# Tuning an antibody Fv against a Lactobacillaceae cysteine desulfurase

The starting design is an antibody Fv seated across a helical face of a Lactobacillaceae cysteine desulfurase, possibly just one domain of it. All structures and binding effects here come from prediction, not from bench experiments.

Target: MAFAKENRLLGDNITYKINPSVKKFTLRDLGFNDTNAENFLYERSLDVNNPYGNGIRIKITFKNDLTGFKMSIVTGNGMQKVNIFKDEKHKSDVDQVRFILNNLIEREVIIEA

Starting Fv: VH: EVQLQESGPSLVKPSQTLSLTCSVTGDSNPHRSRSWIRKFPGNKLEYMGYIFPKGTTYYHPSLKSRISITRDTSKNQYYLQLNSVTTEDTATYYCASGLPSVWGAGTTVTVSS VL: DIVLTQSPATLSVTPGDSVSLSCRASQSVGLDLHWYQQKSHESPRLLIKYRSTRESGIPSRFSGSGSGTDFTLSINSVETEDFGMYFCQQGYSPPVTFGGGTKLEIK

The predicted pose of the binder on its target:
């Protein structure tokens, strides 16, 4: 997935876009880390009972100049995108993703398109 | 300045449906989600769930079979229905927005025969 | 569910004292730990968000610290309007949970 101003997770019916008010300081407060390319990466396991295991993960990356972002849900090894919205077995993962994205909306990082 | 006000009955009989309305004023952000939180006797707080303006909801797993959160965005109103109430649902009910960052005044609901 | 354990349950102090309130999580919540004040007959009021960011209008005598599982709300030189209940809340993983609260009362 390339950096863009709007993004939708695989299988999701909600599209998100960058809030023009987004600030680097806010991303750091939310737990984004600087990458080697000086972008901002948020990455964590969606498995609330085994956060350090090989479960599926969400990745959210903002470009250093905040002009674009990308987000995906991937397998634990990062090789494959996962559609968590397709069936009920991922309901806990969907709930966690919604909390993560809701926090970004609250902090004026993204908005629902 | 954002203001939230709860309204609805103060007394509900067991097995009935509790219905509450949250009226929101002073919020120009059309993307903000709204949540319902309740405070039991004894100062225990429970986050019940939320709704986004686009209609996506989250419900606490223990309430999932009985709860419905809806909205009418044209009226800027948000609604809680809790079915099949028992005396254990006696609480002060708050609507809120954000983290929750802003809380309504709260409305006390007693479930009693 | 992530359990938040607040201690002490009650803290009796004289205005002017400096105090620390503890919130411990049953697993890491990253920085997603928030603090609320609730005075008698009022709604909860957000004080500190994301561990250490003061909400607008909150006096500088309130500060938050910690990481992972151990968090602290500090009040430097308690004032009479500070007495009431204090709750922590995590938004890291659903369900959203609150701590049991600490009552700050006059000695």
């Amino acid at each position: 997935m390339a950096f863009a101003k709007e993004n939708r997770l695989l299988g999701d019916n909600i599209t998100y876009k960058i809030n023009p008010s987004v600030k680097k300081f806010t991303l750091r407060d939310l737990g984004f880390n600087d990458t080697n390319a000086e972008n901002f990466l948020y990455e964590r396991s969606l498995d609330v009972n085994n956060p350090y295991g090989n479960g599926i993960r969400i990745k959210i990356t903002f470009k250093n100049d905040l002009t674009g972002f990308k987000m995906s849900i991937v397998t634990g090894n990062g090789m494959q995108k996962v559609n968590i919205f397709k069936d009920e077995k991922h309901k806990s993962d969907v709930d966690q993703v919604r909390f993560i994205l809701n926090n970004l909306i609250e902090r004026e990082v993204i908005i629902e398109a | 300045e954002v203001q939230l006000q709860e309204s609805g009955p103060s007394l509900v009989k067991p097995s009935q449906t509790l219905s509450l309305t949250c009226s929101v004023t002073g919020d120009s952000n059309p993307h903000r989600s709204r949540s319902w939180i309740r405070k039991f006797p004894g100062n225990k707080l429970e986050y019940m769930g939320y709704i986004f303006p686009k209609g996506t909801t989250y419900y606490h797993p223990s309430l999932k079979s009985r709860i419905s959160i809806t909205r009418d965005t044209s009226k800027n109103q948000y609604y809680l229905q809790l079915n099949s109430v028992t005396t254990e649902d006696t609480a002060t009910y708050y609507c809120a927005s954000g983290l929750p960052s802003v809380w309504g005044a709260g409305t006390t609901v007693t479930v009693s025969s | 569910d992530i359990v938040l354990t607040q201690s002490p349950a009650t803290l009796s102090v004289t205005p002017g004292d400096s105090v620390s309130l503890s919130c411990r999580a049953s697993q890491s919540v990253g920085l997603d730990l928030h603090w609320y004040q609730q005075k008698s007959h009022e709604s909860p009021r957000l004080l500190i968000k994301y561990r250490s960011t003061r909400e607008s209008g909150i006096p500088s005598r309130f500060s938050g610290s910690g990481s992972g599982t151990d968090f602290t709300l500090s009040i430097n030189s308690v004032e009479t309007e500070d007495f009431g209940m204090y709750f922590c809340q995590q938004g890291y993983s659903p369900p959203v949970t609150f701590g049991g609260g600490t009552k700050l009362e006059i000695k």

Numbering is sequential along each chain. Heavy-chain Tyr50 and Tyr58 and light-chain Pro94 and Val96 surround the target's Phe99. Heavy-chain CDR-H2 extends toward the target's C-terminus, while the light chain reaches target Asp29, Arg44 and Val48. Each step is compared with the parent, the best design so far.

## 1. Heavy-chain Ser33→Glu, Tyr50→Phe, Gly98→Ala and Ser101→Pro

Predicted affinity is far lower. In the parent, Ser33 and Ser101 hydrogen-bond to target Asn102 and Glu106, Tyr50 touches Phe99, and Gly98 grazes the helix. The variant has no reliable placement, and no single change can be blamed.

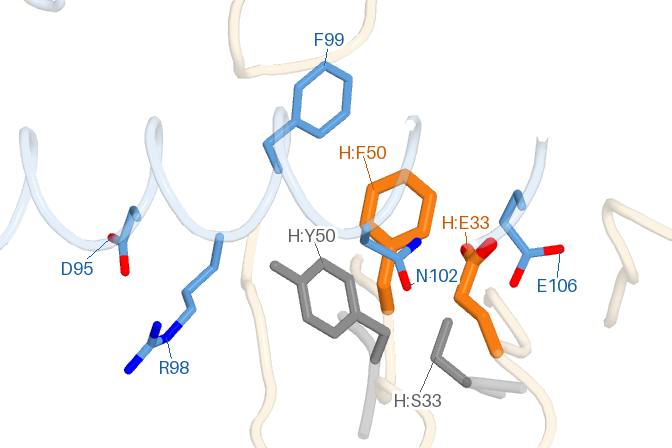
Heavy-chain Ser33→Glu and Tyr50→Phe near target Phe99, Asn102 and Glu106, with old side chains gray, new ones orange and target residues blue. Dashes in these pictures mark polar contacts in a single prediction; only those that persist from model to model count as bonds in the text.

## 2. Light-chain Tyr92→Asp

This change is predicted to weaken binding sharply. Tyr92 lies against target Arg44 and hydrogen-bonds to it through its backbone. Aspartate might seem a natural partner for arginine, but the complex becomes uncertain, suggesting that the ring's broad surface matters more.

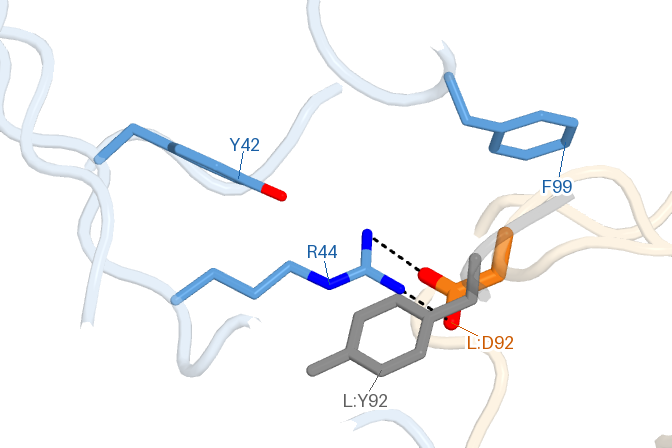
Light-chain Tyr92→Asp beside target Tyr42 and Arg44.

## 3. Heavy-chain Phe52→Lys

Predicted affinity is much lower. Phe52 rests against target Asn102, Ile105 and Glu112. Lysine could in principle pair with the glutamate, but no dependable binding mode emerges, perhaps because a flexible, charged chain replaces the ring poorly.

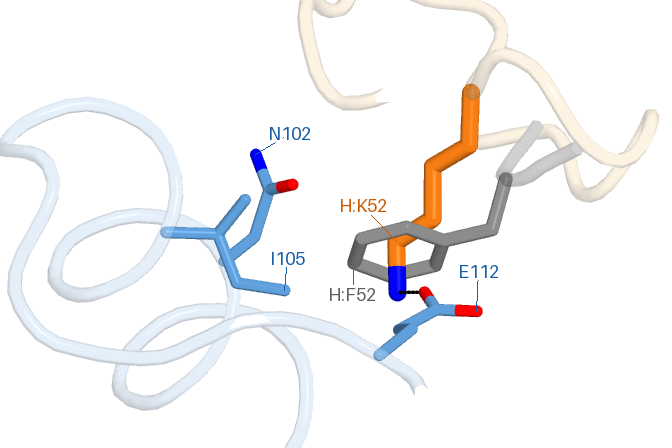
Heavy-chain Phe52→Lys with target Asn102, Ile105 and Glu112.

## 4. Heavy-chain Phe52→Ala

Alanine is also predicted to weaken binding greatly. It removes the ring without adding charge, and the placement is again uncertain. Lost packing against the target helix would explain both results.

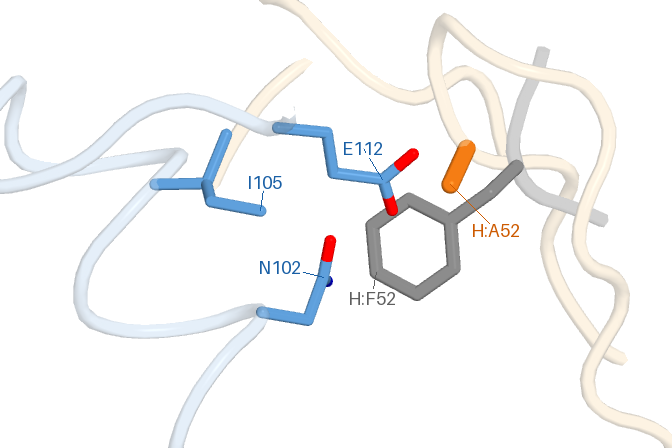
Heavy-chain Phe52→Ala with target Asn102, Ile105 and Glu112.

## 5. Heavy-chain Tyr50→Glu

Predicted affinity is far lower. Tyr50 contacts target Phe99, and the variant cannot be positioned reliably. A carboxylate is probably costly to bury beside that nonpolar ring.

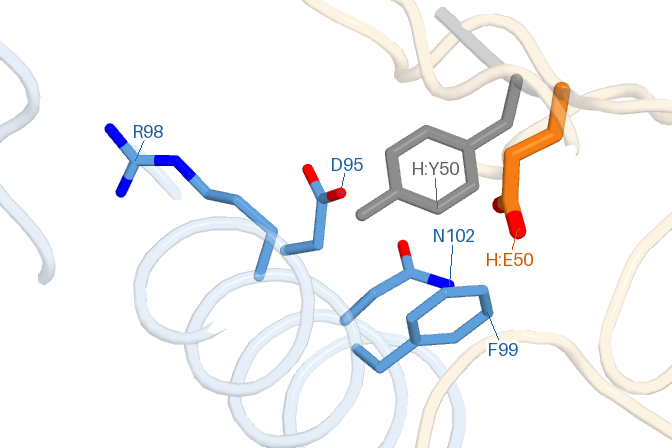
Heavy-chain Tyr50→Glu near target Asp95, Arg98, Phe99 and Asn102.

## 6. Heavy-chain Lys54→Phe

The swap is predicted to weaken binding severely, leaving no clear arrangement of the complex. Lys54 lies along target Glu112 and hydrogen-bonds to the backbone of Ala113. Phenylalanine offers neither a side-chain donor nor a positive charge, which this acidic end probably favors.

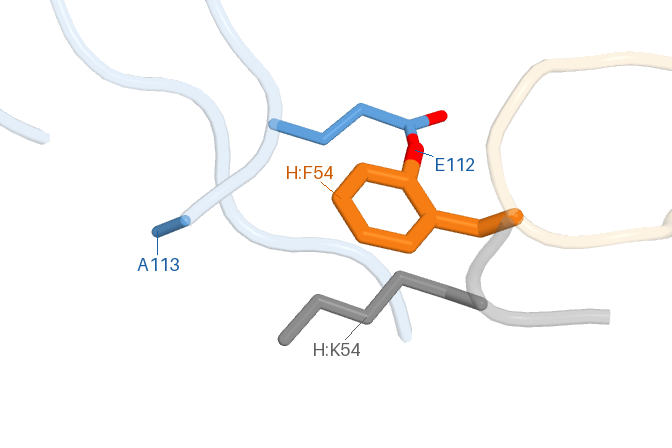
Heavy-chain Lys54→Phe at target Glu112 and Ala113.

## 7. Light-chain Pro94→Val

Predicted affinity is higher, and this becomes the parent. Valine keeps proline's contacts with target Asp95, Gln96 and Phe99 and adds a backbone hydrogen bond to Gln96, plausibly because it has the amide hydrogen that proline lacks. Elsewhere, light-chain Tyr50 gains a hydrogen bond to target Arg107, while light-chain Asp32 loses one to Asn103.

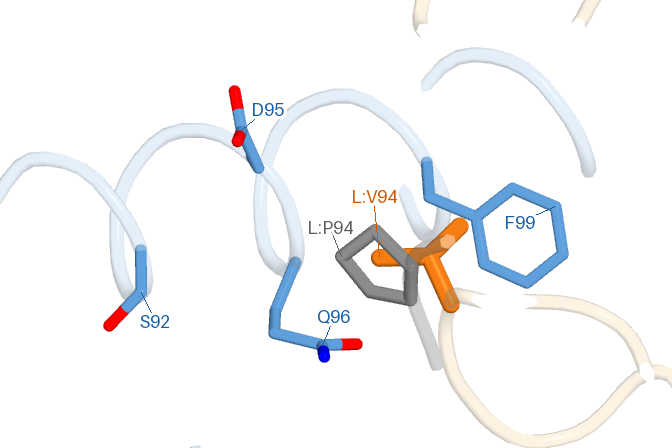
Light-chain Pro94→Val against target Asp95, Gln96 and Phe99.

## 8. Heavy-chain His31→Ser

Predicted affinity is essentially unchanged, so the parent stays. His31 leans on target Ile105, whereas serine only brushes Ile105 and Glu106. That contact seems dispensable, though a new hydrogen bond from heavy-chain Tyr50 to target Asn102 may compensate.

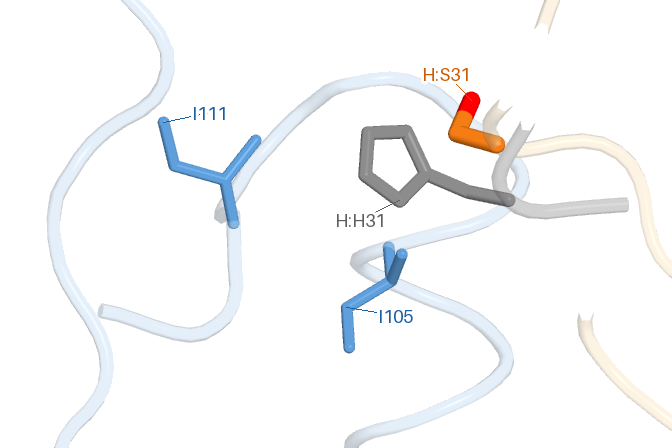
Heavy-chain His31→Ser near target Ile105 and Ile111.

## 9. Heavy-chain Gly55→Asp and Thr56→Tyr, light-chain Tyr92→Phe and Ser93→Ala

Together these are predicted to strengthen binding, and all four carry forward. Thr56 hardly reaches the target, but Tyr56 hydrogen-bonds to Asp95 and lies against Arg98. Position 55 has no lasting contact either way. On the light chain, Phe92 preserves the interactions with target Arg44, and Ala93 trades a hydrogen bond to Arg44 for nonpolar contact with Val48. This step cannot apportion the credit.

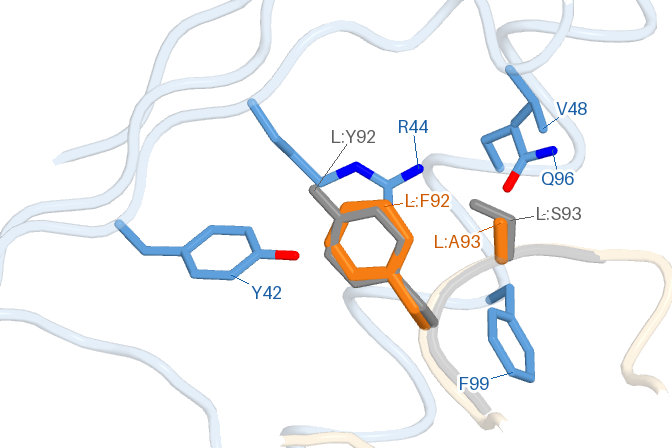
Light-chain Tyr92→Phe and Ser93→Ala near target Arg44, Val48 and Gln96.

## 10. Light-chain Phe92→Tyr

Restoring tyrosine leaves predicted affinity about level, and Phe92 stays. Both residues cover target Arg44 and make the same backbone hydrogen bond, so the hydroxyl appears unimportant.

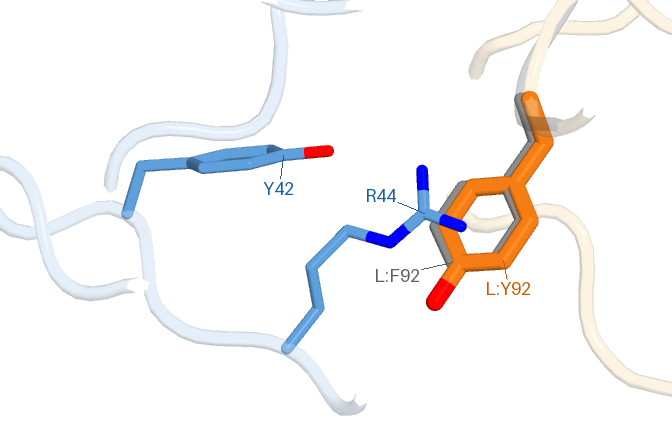
Light-chain Phe92→Tyr beside target Tyr42 and Arg44.

## 11. Light-chain Val94→His

Predicted affinity is lower. Histidine retains the backbone hydrogen bond to target Gln96 and still touches Phe99, but loses valine's packing against Asp95 and Gln96. A compact, branched side chain seems to fit better.

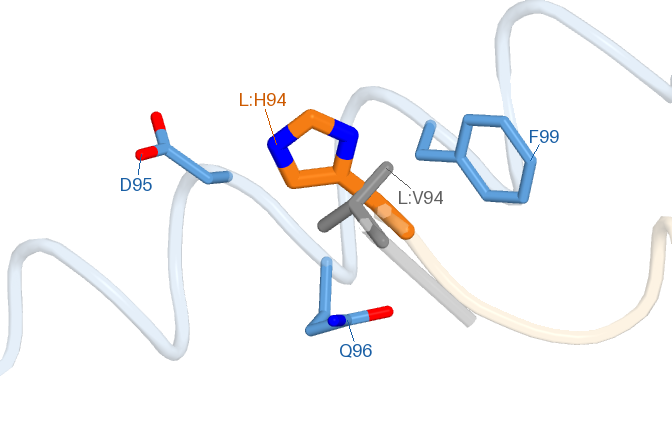
Light-chain Val94→His against target Asp95, Gln96 and Phe99.

## 12. Heavy-chain Ser33→Pro, Gly98→Met and Leu99→Ile, light-chain Phe92→Asn

This set is predicted to weaken binding. Met98 gains contact with target Phe99, Asn103 and Glu106, while Pro33 and Ile99 only skim the surface. Asn92 keeps the backbone hydrogen bond to target Arg44 but loses the ring's packing. That echoes step 2, although the other changes could contribute.

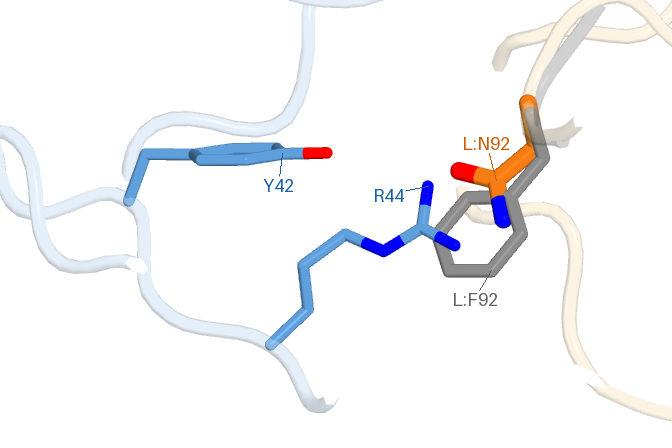
Light-chain Phe92→Asn beside target Tyr42 and Arg44.

## 13. Heavy-chain Tyr50→Ala

Predicted affinity holds roughly steady, and Tyr50 is retained. Alanine loses contact with target Phe99, but heavy-chain Tyr47 now meets that ring, and heavy-chain Ser33 hydrogen-bonds to Asn102. Step 5 may therefore reflect glutamate's charge more than the missing ring, though the parents differ.

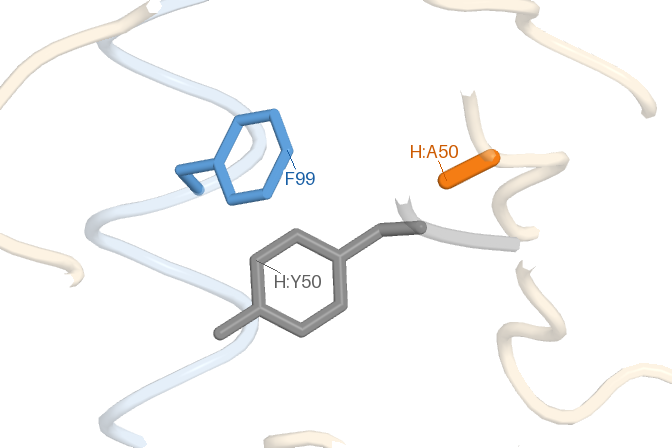
Heavy-chain Tyr50→Ala near target Phe99.

## 14. Heavy-chain Arg32→Asn, light-chain Tyr50→Lys, Thr53→Tyr and Val94→His

Predicted affinity is far lower. Asn32 gives up arginine's salt bridge with target Glu106. Lys50 replaces a hydrogen bond to target Arg107 with a nearby like charge, and Tyr53 swaps a hydrogen bond to Asp29 for contact with Phe25 and Asp29. His94 loses packing as in step 11. The larger drop suggests that the other three changes collectively add to the cost.

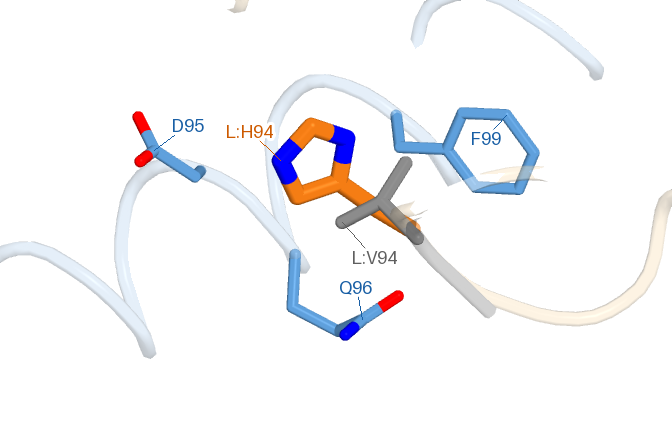
Light-chain Val94→His with target Asp95, Gln96 and Phe99.

## 15. Heavy-chain Tyr56→Glu

Glutamate is predicted to weaken binding. It forms a salt bridge with target Arg98 but loses tyrosine's hydrogen bond to Asp95. Placing an acid near that aspartate may offset the benefit of the new ion pair.

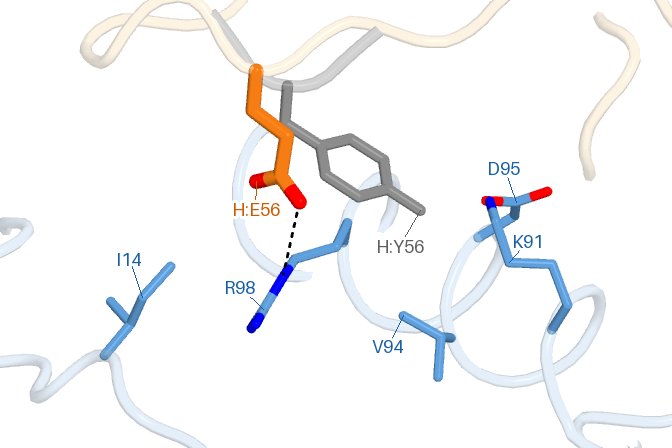
Heavy-chain Tyr56→Glu near target Asp95 and Arg98.

## 16. Heavy-chain Ser33→Arg

Predicted affinity is higher, and the change is kept. In the parent, serine only grazes target Asn102 and Glu106. Arginine lies against Phe99, hydrogen-bonds to Asn103, and engages Glu106 through a salt bridge and a backbone hydrogen bond. Its length and charge appear well matched to this stretch of helix.

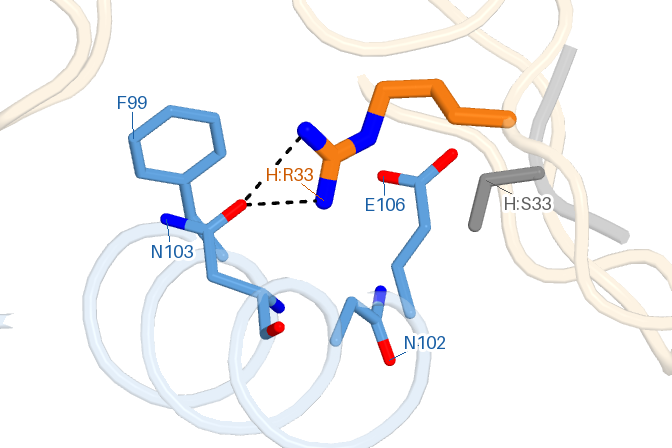
Heavy-chain Ser33→Arg with target Phe99, Asn102, Asn103 and Glu106.

## The resulting design

The best design is the one from step 16, with a confidently modelled interface and predicted affinity far higher than the start. It carries heavy-chain Ser33→Arg, Gly55→Asp and Thr56→Tyr, plus light-chain Tyr92→Phe, Ser93→Ala and Pro94→Val.

Final Fv: VH: EVQLQESGPSLVKPSQTLSLTCSVTGDSNPHRRRSWIRKFPGNKLEYMGYIFPKDYTYYHPSLKSRISITRDTSKNQYYLQLNSVTTEDTATYYCASGLPSVWGAGTTVTVSS VL: DIVLTQSPATLSVTPGDSVSLSCRASQSVGLDLHWYQQKSHESPRLLIKYRSTRESGIPSRFSGSGSGTDFTLSINSVETEDFGMYFCQQGFAVPVTFGGGTKLEIK

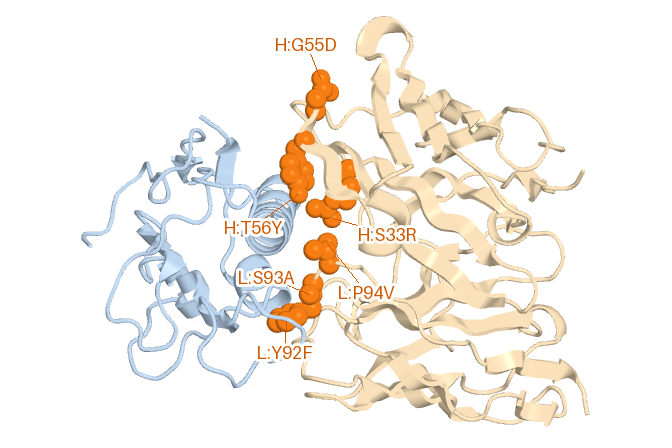
The final complex, with the target pale blue, the binder pale orange and side chains that differ from the start as orange spheres.

## What the predictions favor

The interface centers on the target helix from Asp95 to Arg107. On the heavy chain, the predictions favor arginine at 33 for target Glu106, phenylalanine at 52 against Asn102 and Ile105, lysine at 54 by Glu112, and tyrosine at 56 spanning Asp95 and Arg98. Heavy-chain 31 tolerates serine, and heavy-chain 50 tolerates alanine.

On the light chain, they favor an aromatic ring at 92 over target Arg44 and valine at 94, which combines close packing with a backbone bond to Gln96.

Avoid acids at heavy-chain 50 or 56 and light-chain 92, removing the ring at heavy-chain 52, phenylalanine at heavy-chain 54, and histidine at light-chain 94. An opposite charge nearby is not reason enough to give up a well-placed ring.